Interviewer: How does a nanobody grip a surface where acids, bases and amides crowd around a few hydrophobic side chains? Polar groups give up water when they are buried, so they need partners in return. That is the problem at this site on RelE, the toxin of a bacterial addiction module.

The target sequence is MRVFVNKQFRRFSNENAISDDSLCKAVHEISIGLIHANLGGGIYKQRIARKGQGKSGGFRTIIFFKAHKTAFFILGFAKNAQDNLERNEVAGLKDLAGRMLSYDEKIIAIAVKDGALEEISCEQDVS

The starting nanobody is QVQLVESGGGLVQAGGSLRLSCAASGITLSKYRVAWYRQDPGKQRALVARIGTGDSLYYDDSVKGRFTISRDNAKNTVHLQMNSLKPEDTAVYYCNAYNILRNLQYWGQGTQVTVSS

A model of the two together, with the target as the first chain:
Amino acid sequence: MRVFVNKQFRRFSNENAISDDSLCKAVHEISIGLIHANLGGGIYKQRIARKGQGKSGGFRTIIFFKAHKTAFFILGFAKNAQDNLERNEVAGLKDLAGRMLSYDEKIIAIAVKDGALEEISCEQDVS
Amino acid sequence: QVQLVESGGGLVQAGGSLRLSCAASGITLSKYRVAWYRQDPGKQRALVARIGTGDSLYYDDSVKGRFTISRDNAKNTVHLQMNSLKPEDTAVYYCNAYNILRNLQYWGQGTQVTVSS
Repeated sequence: MRVFVNKQFRRFSNENAISDDSLCKAVHEISIGLIHANLGGGIYKQRIARKGQGKSGGFRTIIFFKAHKTAFFILGFAKNAQDNLERNEVAGLKDLAGRMLSYDEKIIAIAVKDGALEEISCEQDVS
Repeated sequence: QVQLVESGGGLVQAGGSLRLSCAASGITLSKYRVAWYRQDPGKQRALVARIGTGDSLYYDDSVKGRFTISRDNAKNTVHLQMNSLKPEDTAVYYCNAYNILRNLQYWGQGTQVTVSS
């Protein structure tokens, strides 16, 4: 299972001190069916708890996920912020997910080399 | 080239009203989440109100019931109607346009709002 963040999400995770281990945990939760919200088309909205802040201080993330292949972190929001996606935004995300989840390894390698995507190291069993 | 130009700021007495406008060129605002932020001296910009691409609304609790954000897509403009103004509303107000799917974000130069007691 390969896990990636885009440029926008990396900025968000850095600004909010979200560890790569927390991202790997969110992907693992999806893989075992602990799904917080399924938006369809391989798009998931998962919560990431903030250590020491309880559930109310957590974050929400938009993940494009294909079982046994790839996960892409696309967007992040602080809880109680502007995290409700509108119907036309979800439709646009479904179009993007259809393309990104179909990327072959050559396209992914170009995106990583160009800095559009960054691969994060999750343990193979994602603990 | 993309420009957001705020207007409608100025000096007003407490209890008065102002109407801020954000006119865009180079982009179509209906494809953007459009927001008004305020900035106090020495502080970071804070979200005041936002209108989504599907016209969903957000207001900070301090302005609910007093401020109204709206679009005029024919004029490619977004407005903030500011009623029942208080001295605490004094700040520089910025227009922000954000296309979440393309990760494109633009800011205006800001307009001063000053509310005297």

Designer: All structures and outcomes here are computed, and none has been checked by experiment. Nanobody residues are numbered sequentially along the chain. Each step is compared with the reference, the best design so far. At first that is the starting nanobody, whose position on the target is uncertain.

Interviewer: Begin with G52→H, in the binder's CDR2. What is the predicted consequence for binding?

Designer: Decline. Histidine puts a ring where there was no side chain, but neither version is reliably placed, so contacts cannot explain the result. G52 stays.

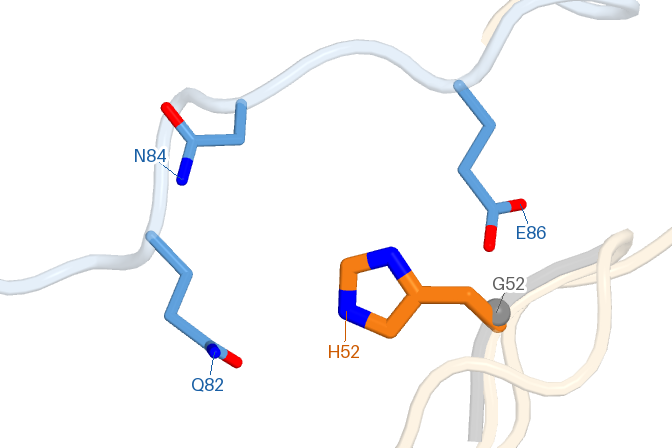
G52→H near target Q82, N84 and E86, with the old residue in gray, the new one in orange and target residues in blue. Throughout, dashed lines are the polar contacts of just the one model drawn; the description keeps to bonds found in a majority of the models.

Interviewer: Is T53→N, next door, predicted to disrupt association?

Designer: No, association looks essentially unaffected. A small hydroxyl-bearing side chain becomes an amide, and both can form hydrogen bonds. The placement remains uncertain, and the reference keeps threonine.

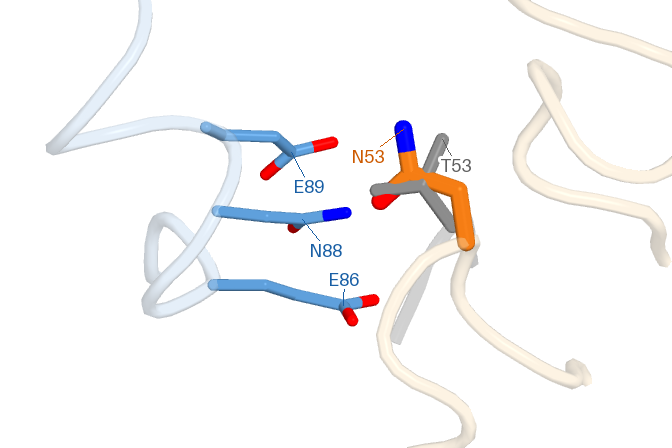
T53→N beside target E86, N88 and E89.

Interviewer: Should I100→S, in CDR3, let the binder engage more strongly?

Designer: No, less strongly, by the prediction. Serine removes most of a hydrophobic side chain, which might cost useful surface, though there is no trustworthy pose to show it. I100 stays.

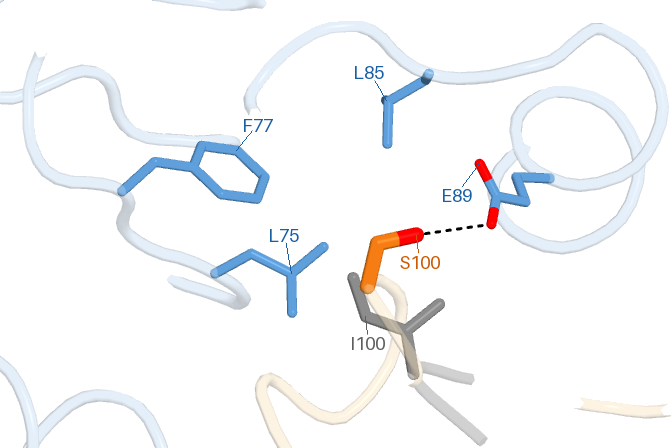
I100→S with target L75, F77, L85 and E89.

Interviewer: Up, down or flat: where does R50→S, in CDR2, take predicted binding?

Designer: Down. The binder gives up a long, positively charged side chain for a short neutral one. With neither design settled on the target, I cannot name a lost contact. Arginine remains.

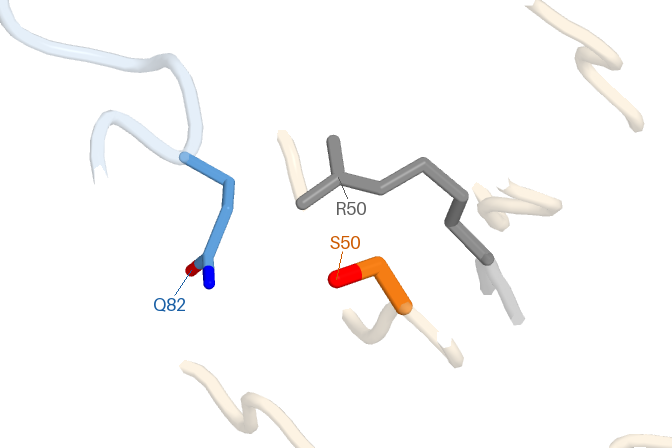
R50→S near target Q82.

Interviewer: What is the prediction for N103→D, in CDR3?

Designer: Improvement. The nanobody now has a credible pose. Binder D103 rests against target Q8, hydrogen-bonds to it and forms a salt bridge with R11 on the same helix. Aspartate is nearly the shape of asparagine, so its negative charge is the likely reason it suits this basic stretch. This becomes the reference.

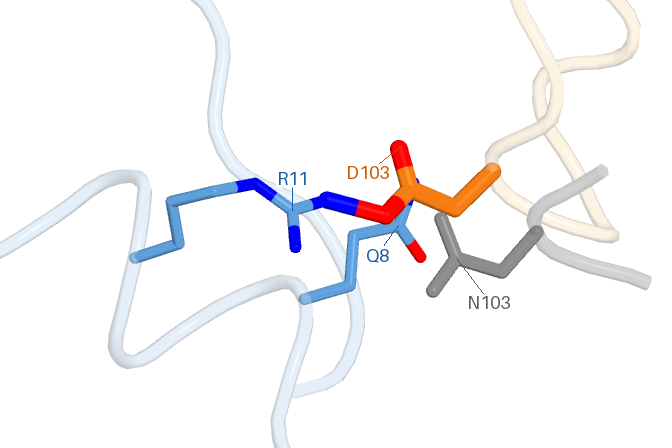
N103→D with target Q8 and R11.

Interviewer: Does R33→L, in CDR1, disrupt the modelled association?

Designer: Yes, severely. Binder R33 forms a salt bridge with target E89 and hydrogen-bonds to the backbone of Q82 and N84. Leucine has neither a charge nor a side-chain donor to offer those oxygens, which probably explains why the pose becomes unreliable again. R33 is retained.

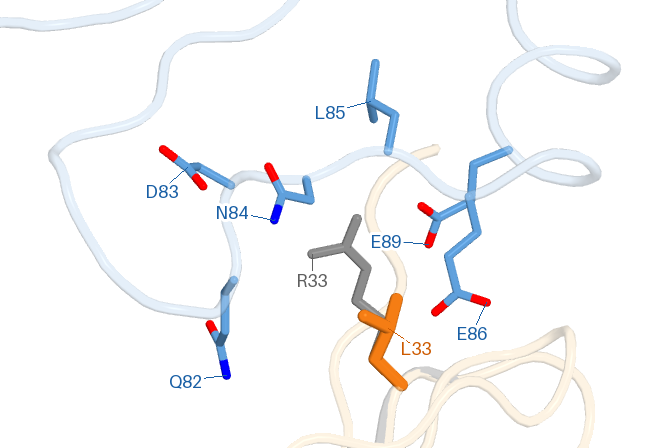
R33→L, with the variant laid onto the earlier design's pose, beside target Q82, N84 and E89.

Interviewer: Is G54→E, in CDR2, expected to make the binder engage more strongly?

Designer: Yes, more strongly. The backbone hydrogen bond from binder position 54 to target E86 survives, while the glutamate now lies along E86, R87 and N88 and bonds to the backbone of N88. Binder T53 and S56 also gain hydrogen bonds to E86, and S56 fits against it. The new acid sits close to the like charge of E86, but the extra contacts apparently outweigh that repulsion. E54 joins D103 in the reference.

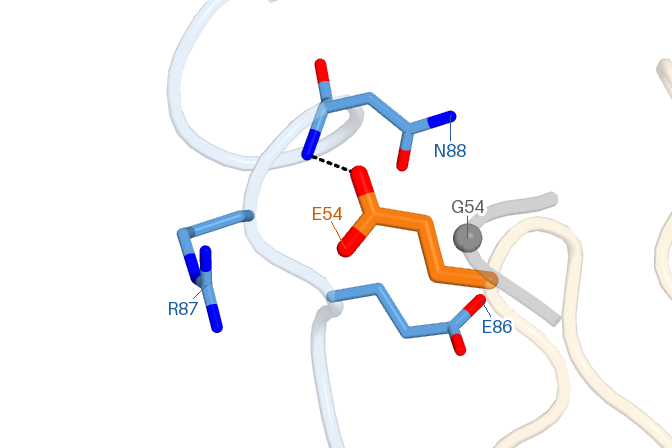
G54→E alongside target E86, R87 and N88.

Interviewer: Is predicted binding up, down or flat with R33→H?

Designer: Down, sharply. The arginine's links to target E89 and the backbone of Q82 and N84 give way to an uncertain pose. Histidine can donate a hydrogen bond, but it is shorter and mostly uncharged, so polarity alone seems insufficient here. The reference is unchanged.

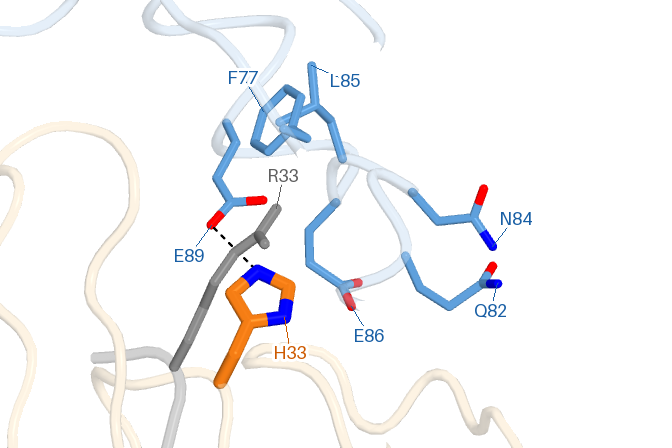
R33→H among target Q82, N84, E86 and E89.

Interviewer: How would you sum up the predicted effect of R50→F?

Designer: A large decline. In the reference, binder R50 hydrogen-bonds to the backbone of target A81 and leans against Q82. With phenylalanine, the complex has no dependable arrangement. The ring supplies bulk but no donor, and since serine also fares worse, I suspect this position needs a long polar reach. R50 stays.

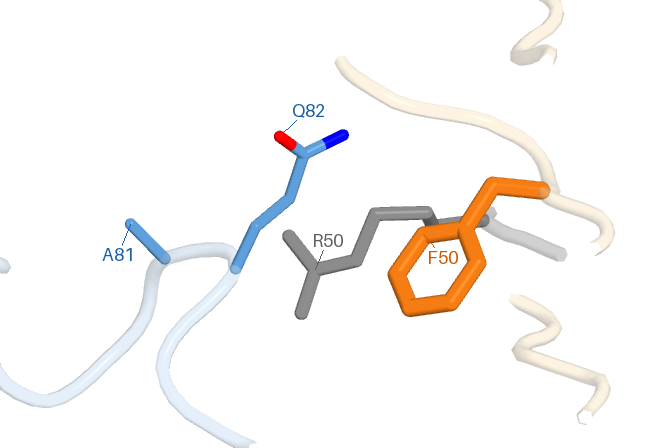
R50→F next to target A81 and Q82.

Interviewer: Would I100→L be expected to disrupt association?

Designer: No, it is predicted to be much the same. Both isomers nestle against target L75, F77 and E89, and both keep a backbone hydrogen bond to Q8. In this design, either shape seems able to cover the hydrophobic strand residues. Isoleucine stays in the reference.

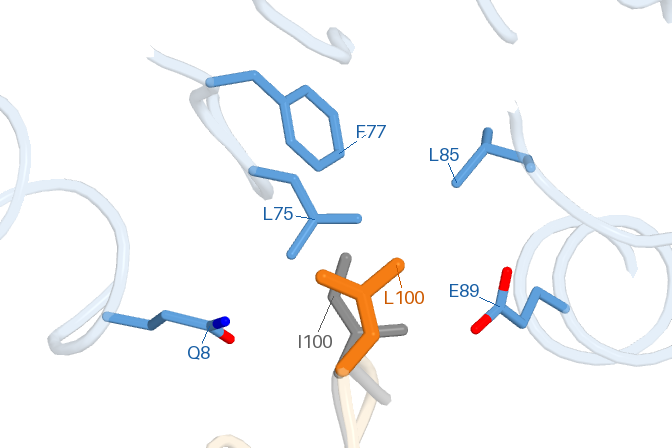
I100→L with target Q8, L75, F77 and E89.

Interviewer: Will its CDR3 neighbour, mutated as L101→V, give stronger engagement in the model?

Designer: Yes, stronger. Binder L101 touches G92 and L93 on a target helix, and valine keeps those contacts while adding E89. Glycine leaves a helix face open to close approach, and a shorter side chain may sit there more snugly. Binder S56 loses its close fit against E86, but the variant still becomes the reference.

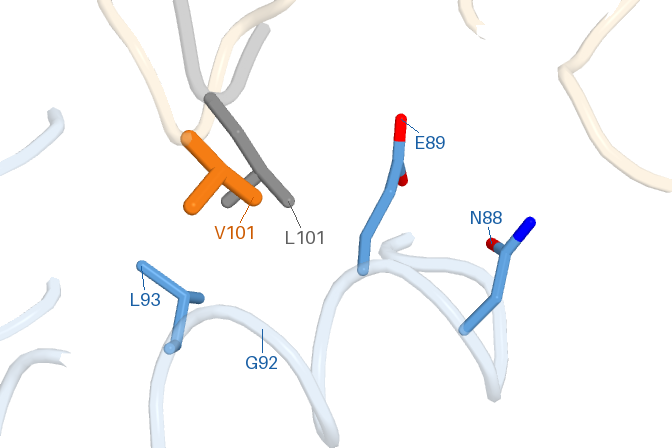
L101→V against target E89, G92 and L93.

Interviewer: Which way does R50→Y move predicted binding?

Designer: Far down. In this reference, binder R50 forms a salt bridge with target D83 and bonds to the backbone of Q82. With tyrosine, the placement is no longer credible. Serine, phenylalanine and tyrosine differ in size and polarity but all lack arginine's charged, flexible reach, which is plausibly what this loop needs. We keep R50.

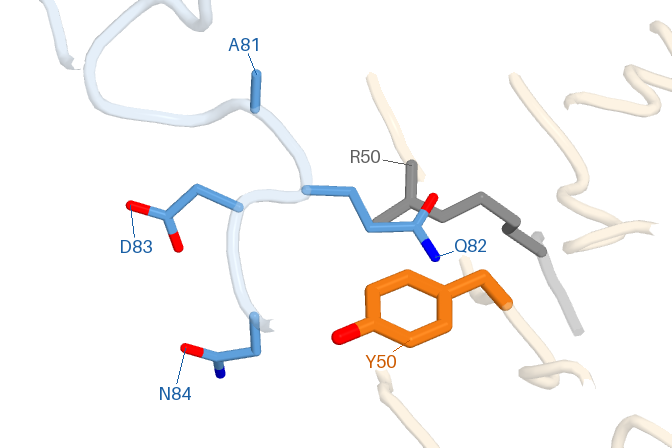
R50→Y near target A81, Q82 and D83.

Interviewer: What is the predicted verdict on R33→K?

Designer: A steep decline. Binder R33 now bridges target D83 and E89 and bonds to the backbone of N84, whereas lysine keeps only the E89 salt bridge. Elsewhere, binder Y98 loses its hydrogen bond to target Q8, although S56 regains its fit against E86. Together with leucine and histidine, this suggests that the position needs arginine's broad guanidinium group, which can serve several acceptors at once. R33 stays.

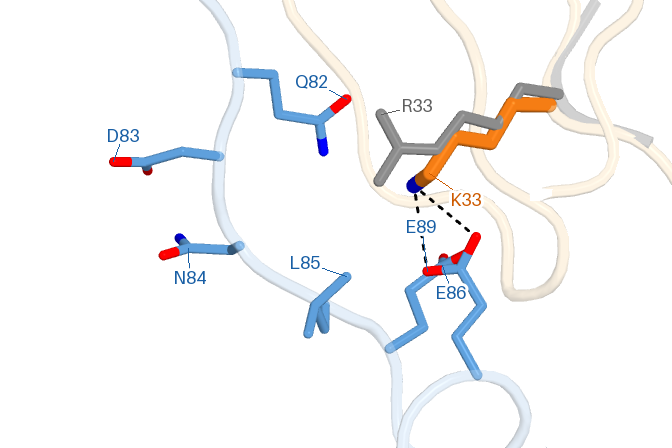
R33→K with target D83, N84 and E89.

Interviewer: With V101 now beside it, does I100→L disrupt the computed association?

Designer: Yes, this time association is weakened. Leucine still touches target L75 and E89 and adds L85, but the backbone hydrogen bond to Q8 disappears. Perhaps the neighbouring valine leaves the loop less able to accommodate a different branching pattern. A swap that is neutral in one design can be costly in another, and I100 remains.

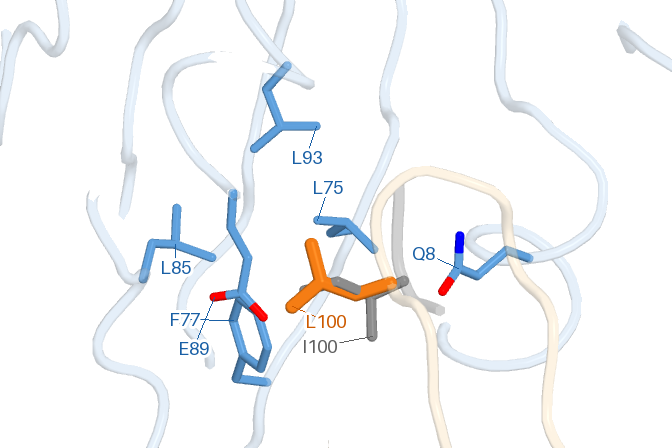
I100→L with target Q8, L75, L85 and E89.

Interviewer: Is Y98→H, also in CDR3, predicted to strengthen engagement?

Designer: Yes, it is. Like tyrosine, histidine hydrogen-bonds to target Q8, but it also lies against that residue, perhaps because the smaller ring permits a closer approach. Binder D55 gains a backbone hydrogen bond to target E86, S56 fits against E86 again, and D103 meets N6.

There are losses too: binder R33 drops its bond to the N84 backbone, V101 its contact with E89, and D103 its salt bridge with R11. The interface shifts as a whole, so no single contact clearly accounts for the gain. H98 enters the reference.

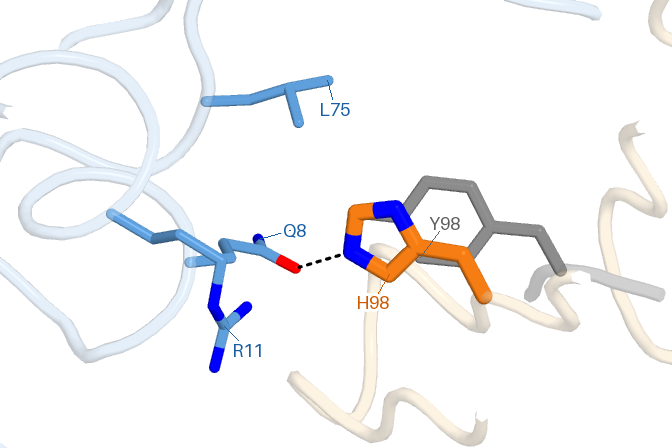
Y98→H beside target Q8, R11 and L75.

Interviewer: And S56→T, in CDR2: is the prediction up, down or flat?

Designer: Flat. Both residues sit against target E86 and hydrogen-bond to it through backbone and side chain. Threonine preserves the hydroxyl, and its extra methyl finds no new partner. The reference keeps serine.

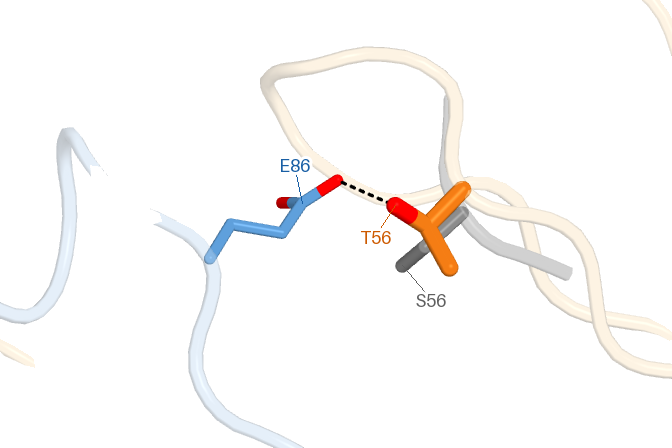
S56→T next to target E86.

Interviewer: Which design comes out best overall?

Designer: The one carrying G54→E + Y98→H + L101→V + N103→D. It is predicted to bind far better than the starting nanobody, and its interface is modelled with confidence.

Its sequence is QVQLVESGGGLVQAGGSLRLSCAASGITLSKYRVAWYRQDPGKQRALVARIGTEDSLYYDDSVKGRFTISRDNAKNTVHLQMNSLKPEDTAVYYCNAHNIVRDLQYWGQGTQVTVSS

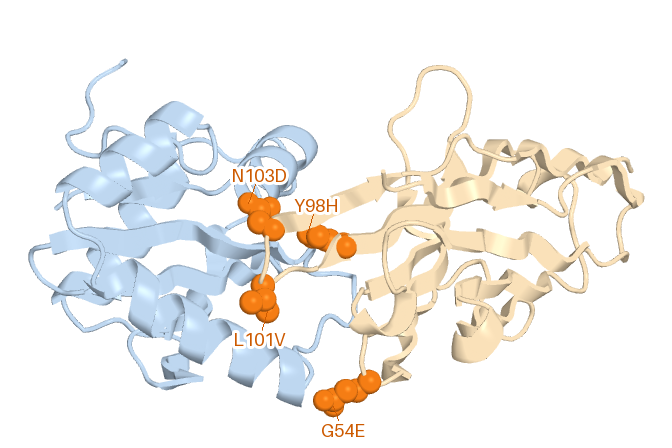
The final complex, with the target in pale blue, the binder in pale orange and the side chains that differ from the start as orange spheres.

Interviewer: So what does this target want from a binder?

Designer: The predictions favor arginine at binder positions 33 and 50, ending up paired with target E89 and D83 respectively. They also favor a CDR2 that surrounds target E86 with hydrogen bonds from the backbone of residues 53 to 56 and from small hydroxyl side chains, with serine or threonine serving at 56. Binder E54 extends that grip to target N88. Binder Y58 rests on target A81 and Q82, though no step tests it.

In CDR3, they favor compact polar residues around target Q8: histidine at 98, and aspartate at 103, which finishes by bonding to the backbone of K7 and Q8. Between them belong branched hydrophobic residues, isoleucine at 100 against target L75 and E89, and valine at 101 against G92 and L93.

The predictions argue most strongly against replacing either arginine, even with lysine at 33. They also discourage serine at 100, leucine there when valine follows, and, with less structural evidence, histidine at 52.